Substitutions in a nanobody designed against a STAS/SEC14 domain protein

The target, a STAS/SEC14 domain-containing protein from Eisenbacteria bacterium, had the sequence: MPVTYALVGPLLKLDLEGHYRPKDIVAQFLAGLADPSCPNRVALLLDVTRSESLETRAPHEIRRIAQFLGPYHARIGGRCAVVARTDVHFGLSKMGSVYSEAVGVRAAVFRDCKSALDWLGVQSEV

The starting nanobody was: QVQLQESGGGLVQAGGSLRLSCAASGRLSSNLAIGWFRQAPGKEREFVAAIYVSVGYTKYVDSVKGRFTISRDNSKNTVYLEMNSLKPEDTAVYYCGAERGRYFGEGGKFEPDYWGQGTQVTVSS

The predicted pose of the binder on its target:
Amino acid sequence: MPVTYALVGPLLKLDLEGHYRPKDIVAQFLAGLADPSCPNRVALLLDVTRSESLETRAPHEIRRIAQFLGPYHARIGGRCAVVARTDVHFGLSKMGSVYSEAVGVRAAVFRDCKSALDWLGVQSEV
Amino acid sequence: QVQLQESGGGLVQAGGSLRLSCAASGRLSSNLAIGWFRQAPGKEREFVAAIYVSVGYTKYVDSVKGRFTISRDNSKNTVYLEMNSLKPEDTAVYYCGAERGRYFGEGGKFEPDYWGQGTQVTVSS
Repeated sequence: MPVTYALVGPLLKLDLEGHYRPKDIVAQFLAGLADPSCPNRVALLLDVTRSESLETRAPHEIRRIAQFLGPYHARIGGRCAVVARTDVHFGLSKMGSVYSEAVGVRAAVFRDCKSALDWLGVQSEV
Repeated sequence: QVQLQESGGGLVQAGGSLRLSCAASGRLSSNLAIGWFRQAPGKEREFVAAIYVSVGYTKYVDSVKGRFTISRDNSKNTVYLEMNSLKPEDTAVYYCGAERGRYFGEGGKFEPDYWGQGTQVTVSS
């Protein structure tokens, strides 16, 4: 599957890989939150490093994905970390973070998982 | 199929240090946990430490916290166990184990599907 979720300690981690549609992101996010193993509050991490779809999104599509999170503010502790490899992915994710702030979700973009986990307050390897 | 190769075991004096390595190969995915178990003669295999490789989230058994450190390299295909302040009680065969899956941590058990051959660690007094 091009979009998958994992529950790793306090993390809800979404992997956005290859070719997928915006609705695939929403579906997996909701499936992760509905998983019986999911804690009531998660640290949300989006890994877009292997995405082949993000660079083809129109700005309004990025806005809808980013603003979808608003109703789930309490479940995700008001924050979303994004891990992006390329400058294009990084820039587009930063655009998304501006849109998410409009609905009260603070998003931050990182080049590696270690920095993202530190920002989320999640214990990781030293 | 995942294949695991341990190395780094040996004989060390109490208070000494060793570093174990576990090289993973085969069909690896982003949803992979790798960890260490140990088994002393006449005892059951017990969990020591594990890491969820893609993000670096770690767990330890209480008896090794502060003495053992689990880590991964940048390739995410090799996991290390740095063992410091070793005690005779740490003497065991150490096995690397791997589990594919999307659950790791408080909500799920680490239950490897794949195992290495083991490496002997002997701590003399």

The site centred on the target strand from Tyr5 to Val8, with neighbouring loops and the C-terminal tail. Binder loop CDR3 paired its backbone with target Leu7 and Gly9, while CDR2 lay against target Val8, Lys13 and Glu125. All structures and binding effects were model predictions, and experiments might show otherwise. Numbering runs sequentially along each chain, without an antibody scheme. Each design was built on and compared with the baseline, the best binder up to that point.

Design 1. With valine in place of Ser54 and leucine in place of Arg102, the binder was predicted to rank far below the baseline. No reliable complex emerged. Ser54 had only grazed the target, whereas Arg102 in CDR3 had rested on target Tyr5 and Ala6. That position may need a long, charged side chain, although the substitutions were not separated.

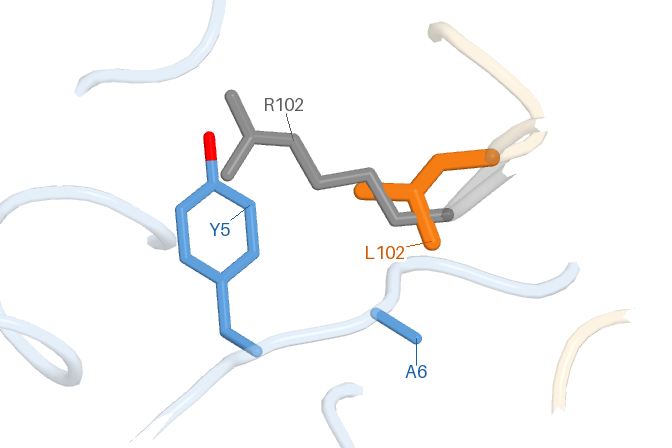
Leucine in place of Arg102 near target Tyr5 and Ala6, with the old side chain gray, the new one orange and target residues blue. Each close-up shows one of several predicted models, with close polar atoms joined by dashes; the text follows the consensus of the predictions, so the two can differ.

Design 2. The changes were tyrosine in place of Ser30, tryptophan in place of Val55 and methionine in place of Arg102; the predicted hold was far looser. The binder found no dependable pose. Position 102 again lost its charge, and the two large rings may have crowded target Asp15, Arg50 and Lys13.

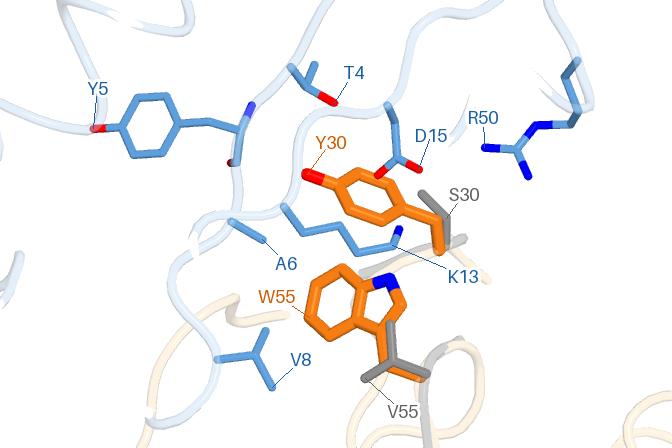
Tryptophan in place of Val55 and tyrosine in place of Ser30, overlaid on the baseline pose near target Lys13, Asp15 and Arg50.

Design 3. With serine in place of Tyr57 and proline in place of Phe104, predicted engagement faded sharply. The pose became uncertain. Tyr57 had covered target Val8, Gly9, Pro10 and Val122, a largely nonpolar surface beyond serine's reach. Phe104 had made backbone hydrogen bonds with target Leu7 and Gly9, and proline lacks the amide hydrogen for such pairing.

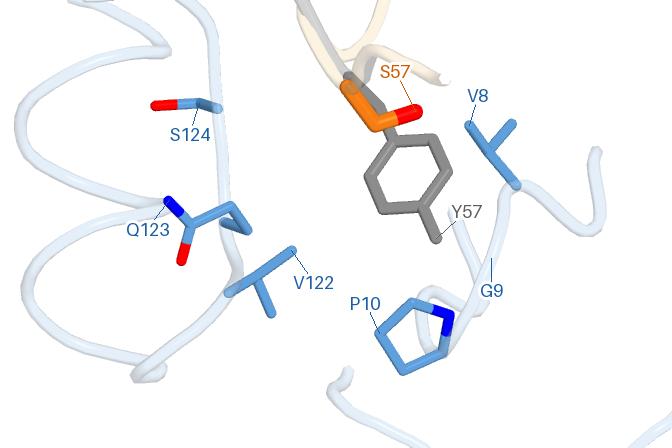
Serine in place of Tyr57, overlaid on the baseline pose near target Val8, Pro10 and Val122.

Design 4. The predicted effect of tryptophan in place of Val55, lysine in place of Arg102 and glycine in place of Phe104 was negative. The binder shifted. Trp55 reached target Leu11 and Leu117, but positions 102 and 104 lost their backbone pairing with target Leu7, and CDR2 lost contacts with target Glu125. New bonds elsewhere apparently did not compensate.

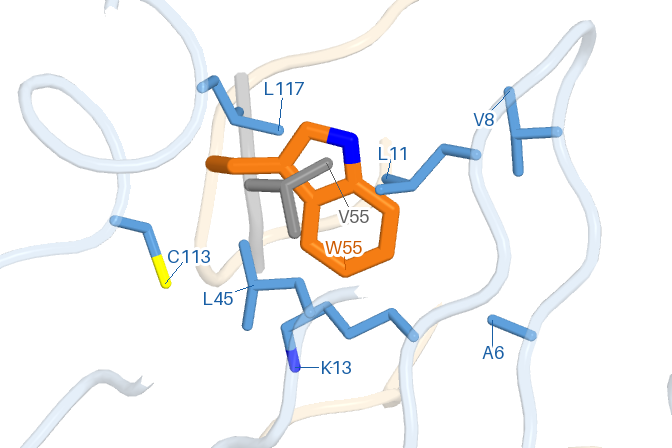
Tryptophan in place of Val55 among target Leu11, Lys13 and Leu117.

Design 5. With threonine in place of Tyr52 and valine in place of Phe104, the binder likely ranked well below the baseline. It had no convincing placement. Both original rings had lain against target Val8, which the shorter, branched replacements probably covered poorly.

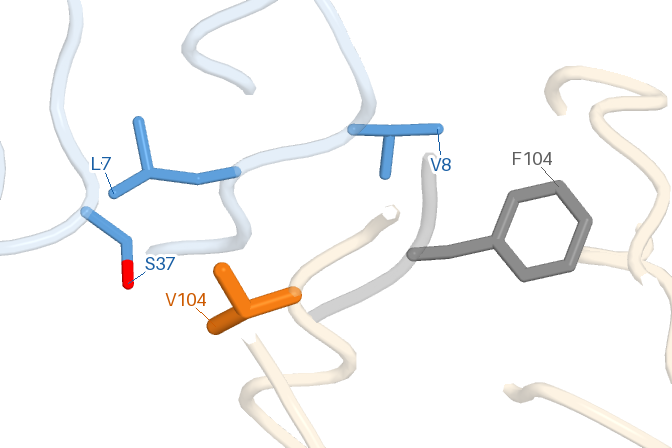
Valine in place of Phe104 near target Leu7 and Val8.

Design 6. The changes were lysine in place of both Ile51 and Thr58; the computed hold was much looser. No trustworthy pose remained. Both residues had touched target Glu125, so complementary charge alone was evidently insufficient. Position 51 usually points into the nanobody core, where lysine may have been disruptive.

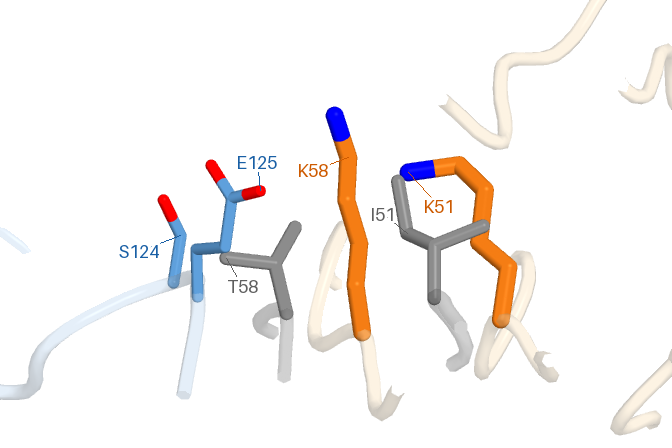
Lysines in place of Thr58 and Ile51 near target Ser124 and Glu125.

Design 7. With histidine in place of both Tyr103 and Phe104, modelled engagement faded. Tyr103 had hydrogen-bonded to target Asp35 and touched Ser37, and the shorter His103 did neither. His104 kept the backbone bond with target Leu7 but lost Gly9 and Val8. CDR2 also lost contacts with target Glu125.

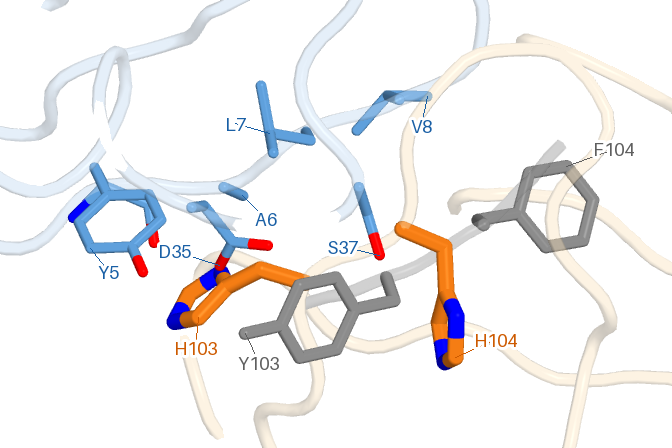
Histidines in place of Tyr103 and Phe104 near target Leu7, Val8 and Asp35.

Design 8. The predicted effect of histidine in place of Tyr52, aspartate in place of Tyr57 and leucine in place of Gly107 was strongly negative. The complex could not be placed reliably. Aspartate would bring a charge onto the nonpolar patch around target Val8, a plausible cost, though bulk at position 107, near target Ser37, could also have contributed.

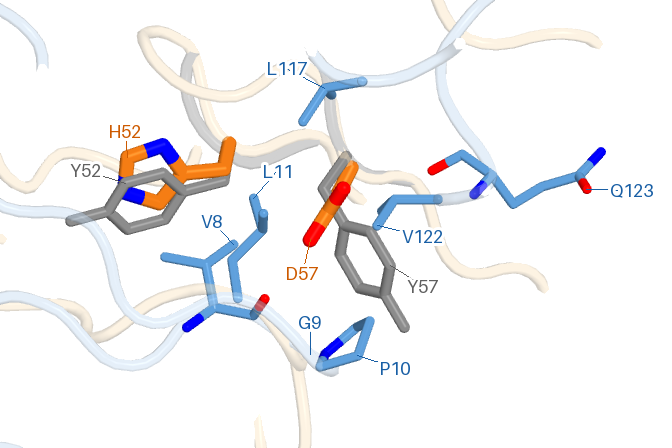
Aspartate in place of Tyr57 and histidine in place of Tyr52, overlaid on the baseline pose near target Val8, Pro10 and Val122.

Design 9. With arginine in place of Thr58, the binder was predicted to rank above the baseline, and it became the new baseline. Thr58 had simply leaned on target Glu125. Arg58 formed backbone hydrogen bonds with target Ser124 and Glu125, while binder Ile51, Gly56 and Arg72 gave up contacts with that glutamate. The gain seemed to come from rearranged pairing with the tail, since Arg58 showed no salt bridge.

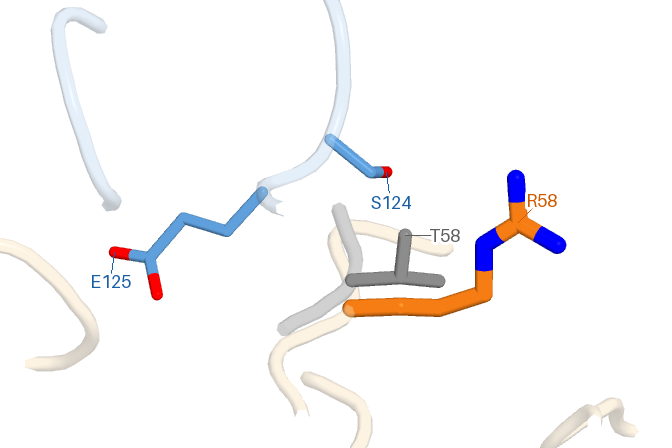
Arginine in place of Thr58 beside target Ser124 and Glu125.

Design 10. The changes were histidine in place of Tyr52 and isoleucine in place of Tyr57; the predicted hold was tighter, and both were carried forward. His52 still lay on target Val8. Ile57 kept Val8 and exchanged the tyrosine's other contacts for target Val126, suggesting that a compact hydrophobe suited this patch. In CDR1, Ser30 gained contacts with target Lys13, Asp15 and Glu17. Histidine at 52 was therefore unlikely to explain design 8 alone.

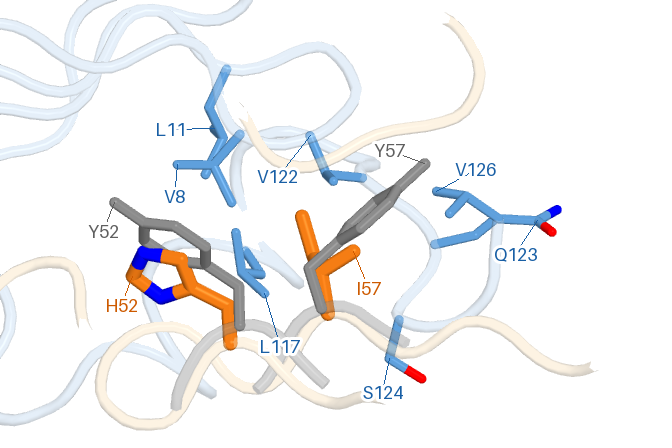
Isoleucine in place of Tyr57 and histidine in place of Tyr52 near target Val8 and Val126.

Design 11. With arginine in place of Gly56 and proline in place of Ile57, expected engagement fell steeply. No credible pose was obtained. Gly56 had scarcely met the target, but replacing a flexible glycine and adding a rigid proline may have distorted CDR2 where Ile57 reached target Val8 and Val126.

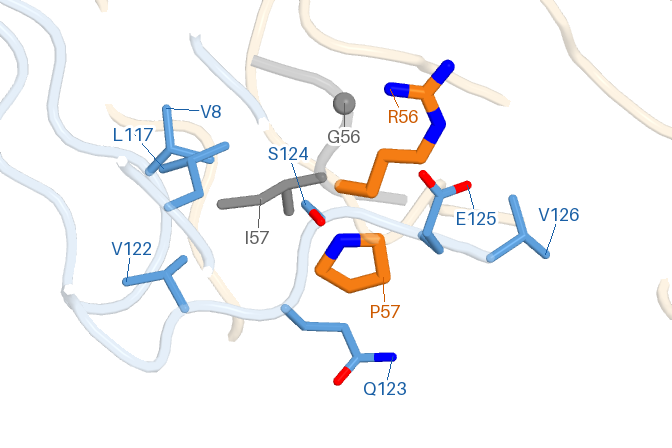
Proline in place of Ile57 and arginine in place of Gly56 near target Val8, Ser124 and Val126.

Design 12. The computed effect of asparagine in place of His52 and tyrosine in place of Phe104 was strongly negative. Asn52 still touched target Val8. Tyr104, however, only brushed target Leu7, losing both the backbone pairing and the Val8 contact. The added hydroxyl may not have fitted there.

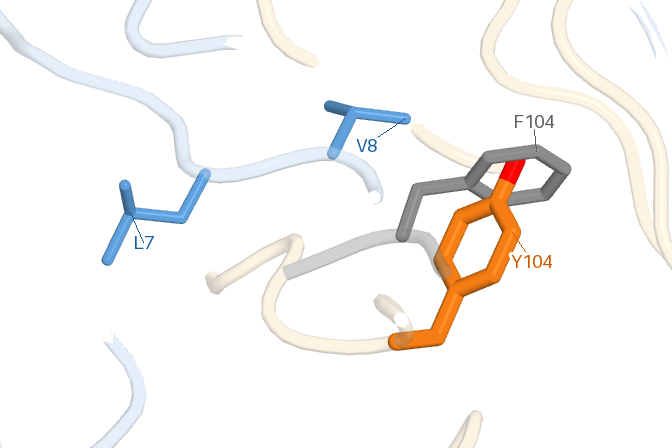
Tyrosine in place of Phe104 near target Leu7 and Val8.

Design 13. With glycine in place of Arg58 and isoleucine in place of Tyr103, the binder likely ranked far below the baseline. Arg58 had by then paired with target Ser124 and Val126, whereas glycine hardly reached the tail. Ile103 still touched target Leu7 and Ser37 but had no hydroxyl for Asp35. Either loss could have mattered.

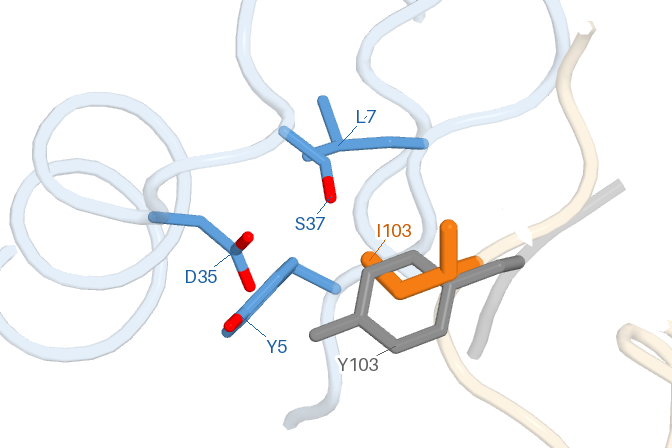
Isoleucine in place of Tyr103 near target Leu7, Asp35 and Ser37.

Design 14. The changes were phenylalanine in place of Ser29, lysine in place of Arg102 and valine in place of Glu106; the predicted hold was tighter, and all three entered the baseline. Glu106 had made no lasting contact, while Val106 settled against target Leu7 and Gly9. Like arginine, Lys102 hydrogen-bonded to target Tyr5 and paired with Leu7. Phe29 had no stable target contact. The added nonpolar packing was a plausible source of the gain, but was not isolated.

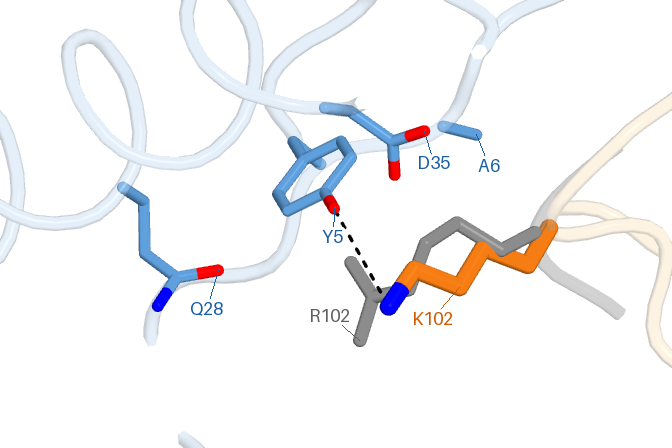
Lysine in place of Arg102 near target Tyr5 and Ala6.

Design 15. With aspartate in place of Ser30 and phenylalanine in place of Val55, modelled engagement dropped sharply. Ser30 had hydrogen-bonded to target Glu17 and Arg50. Asp30 formed a salt bridge with that arginine but sat close to acidic target Asp15 and Glu17, which probably repelled it. Phe55 added contacts with target Leu45 and Cys113 without rescuing the design.

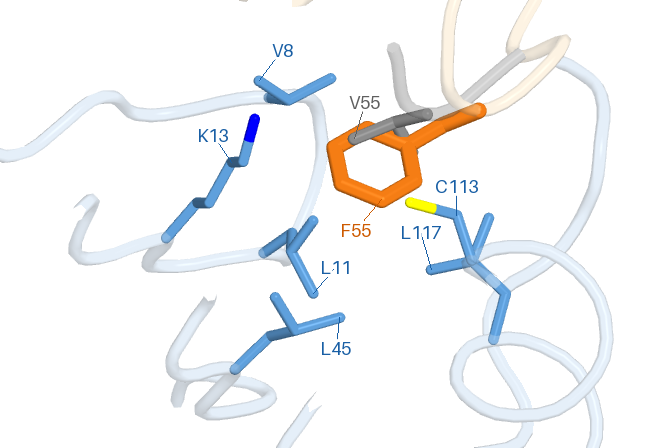
Phenylalanine in place of Val55 among target Leu11, Leu45, Cys113 and Leu117.

Design 16. The predicted effect of isoleucine in place of Gly101 and serine in place of Gly105 was negative. Both positions remained marginal to the interface, but binder Val106 lost target Leu7 and touched Val126 instead. The glycines may have allowed CDR3 its preferred shape.

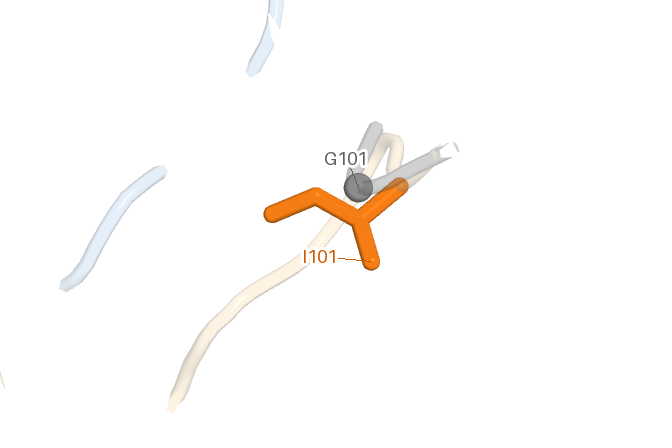
Isoleucine in place of Gly101, with no target residue near enough to draw.

Design 17. With tyrosine in place of Gly56, the binder was expected to rank below the baseline. The ring, like the glycine, only skimmed target Ser124, and neighbouring binder Val55 lost its contact with target Leu117. This single substitution suggested that glycine helped position the CDR2 turn.

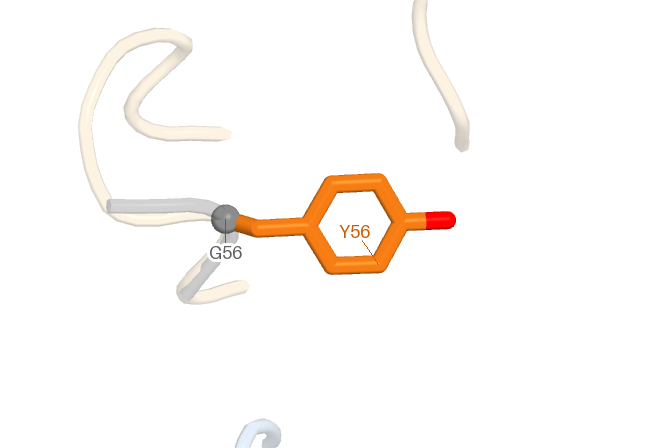
Tyrosine in place of Gly56, with no target residue near enough to draw.

Design 18. The changes were threonine in place of Ser30, leucine in place of Phe104 and serine in place of Gly105; the predicted hold was far looser. Thr30 kept the bond to target Glu17 but lost Asp15 and Arg50. Leu104 preserved the backbone pairing yet no longer covered target Val8. Ser105 stayed peripheral, and, as in design 16, binder Val106 lost target Leu7.

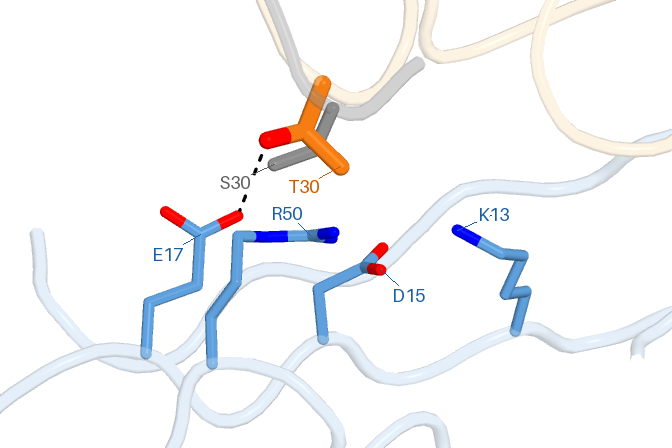
Threonine in place of Ser30 near target Asp15, Glu17 and Arg50.

Design 14 was the best overall, with a confidently modelled interface and far better predicted binding than the start. It carried Phe29, His52, Ile57, Arg58, Lys102 and Val106, in the sequence: QVQLQESGGGLVQAGGSLRLSCAASGRLFSNLAIGWFRQAPGKEREFVAAIHVSVGIRKYVDSVKGRFTISRDNSKNTVYLEMNSLKPEDTAVYYCGAERGKYFGVGGKFEPDYWGQGTQVTVSS

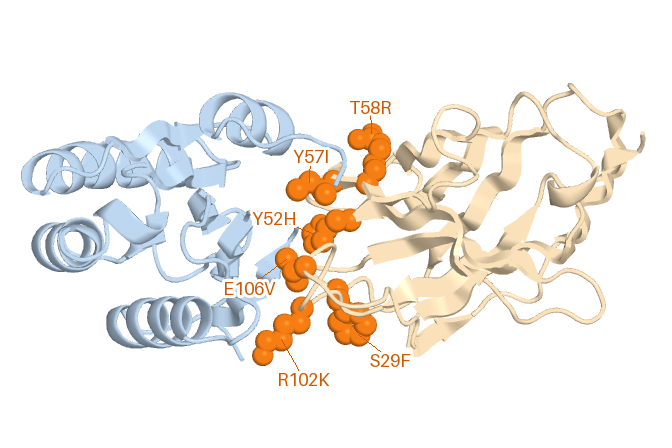
The final complex, with the target pale blue, the binder pale orange and side chains that differ from the start as orange spheres.

The predictions favored a binder whose backbone paired with the target in two places: CDR3 with Leu7 and Gly9, and CDR2, through Arg58, with Ser124 and Val126. In CDR3 they favored a long basic residue at 102 against target Tyr5, tyrosine at 103 to reach target Asp35, phenylalanine at 104 over target Val8, and valine at 106. In CDR2 they favored a ring at 52 and compact hydrophobes at 55 and 57, facing target Val8, Leu11 and Leu117. A small, neutral serine at 30 suited the mixed charges of target Asp15, Glu17 and Arg50.

The predictions disfavored designs that replaced Phe104 or the glycines at 56, 101 and 105, put large rings at 55, placed a small polar residue or proline at 57, or brought an acid to 30. Most of these substitutions were tested only in combination, so their individual costs remained inferences.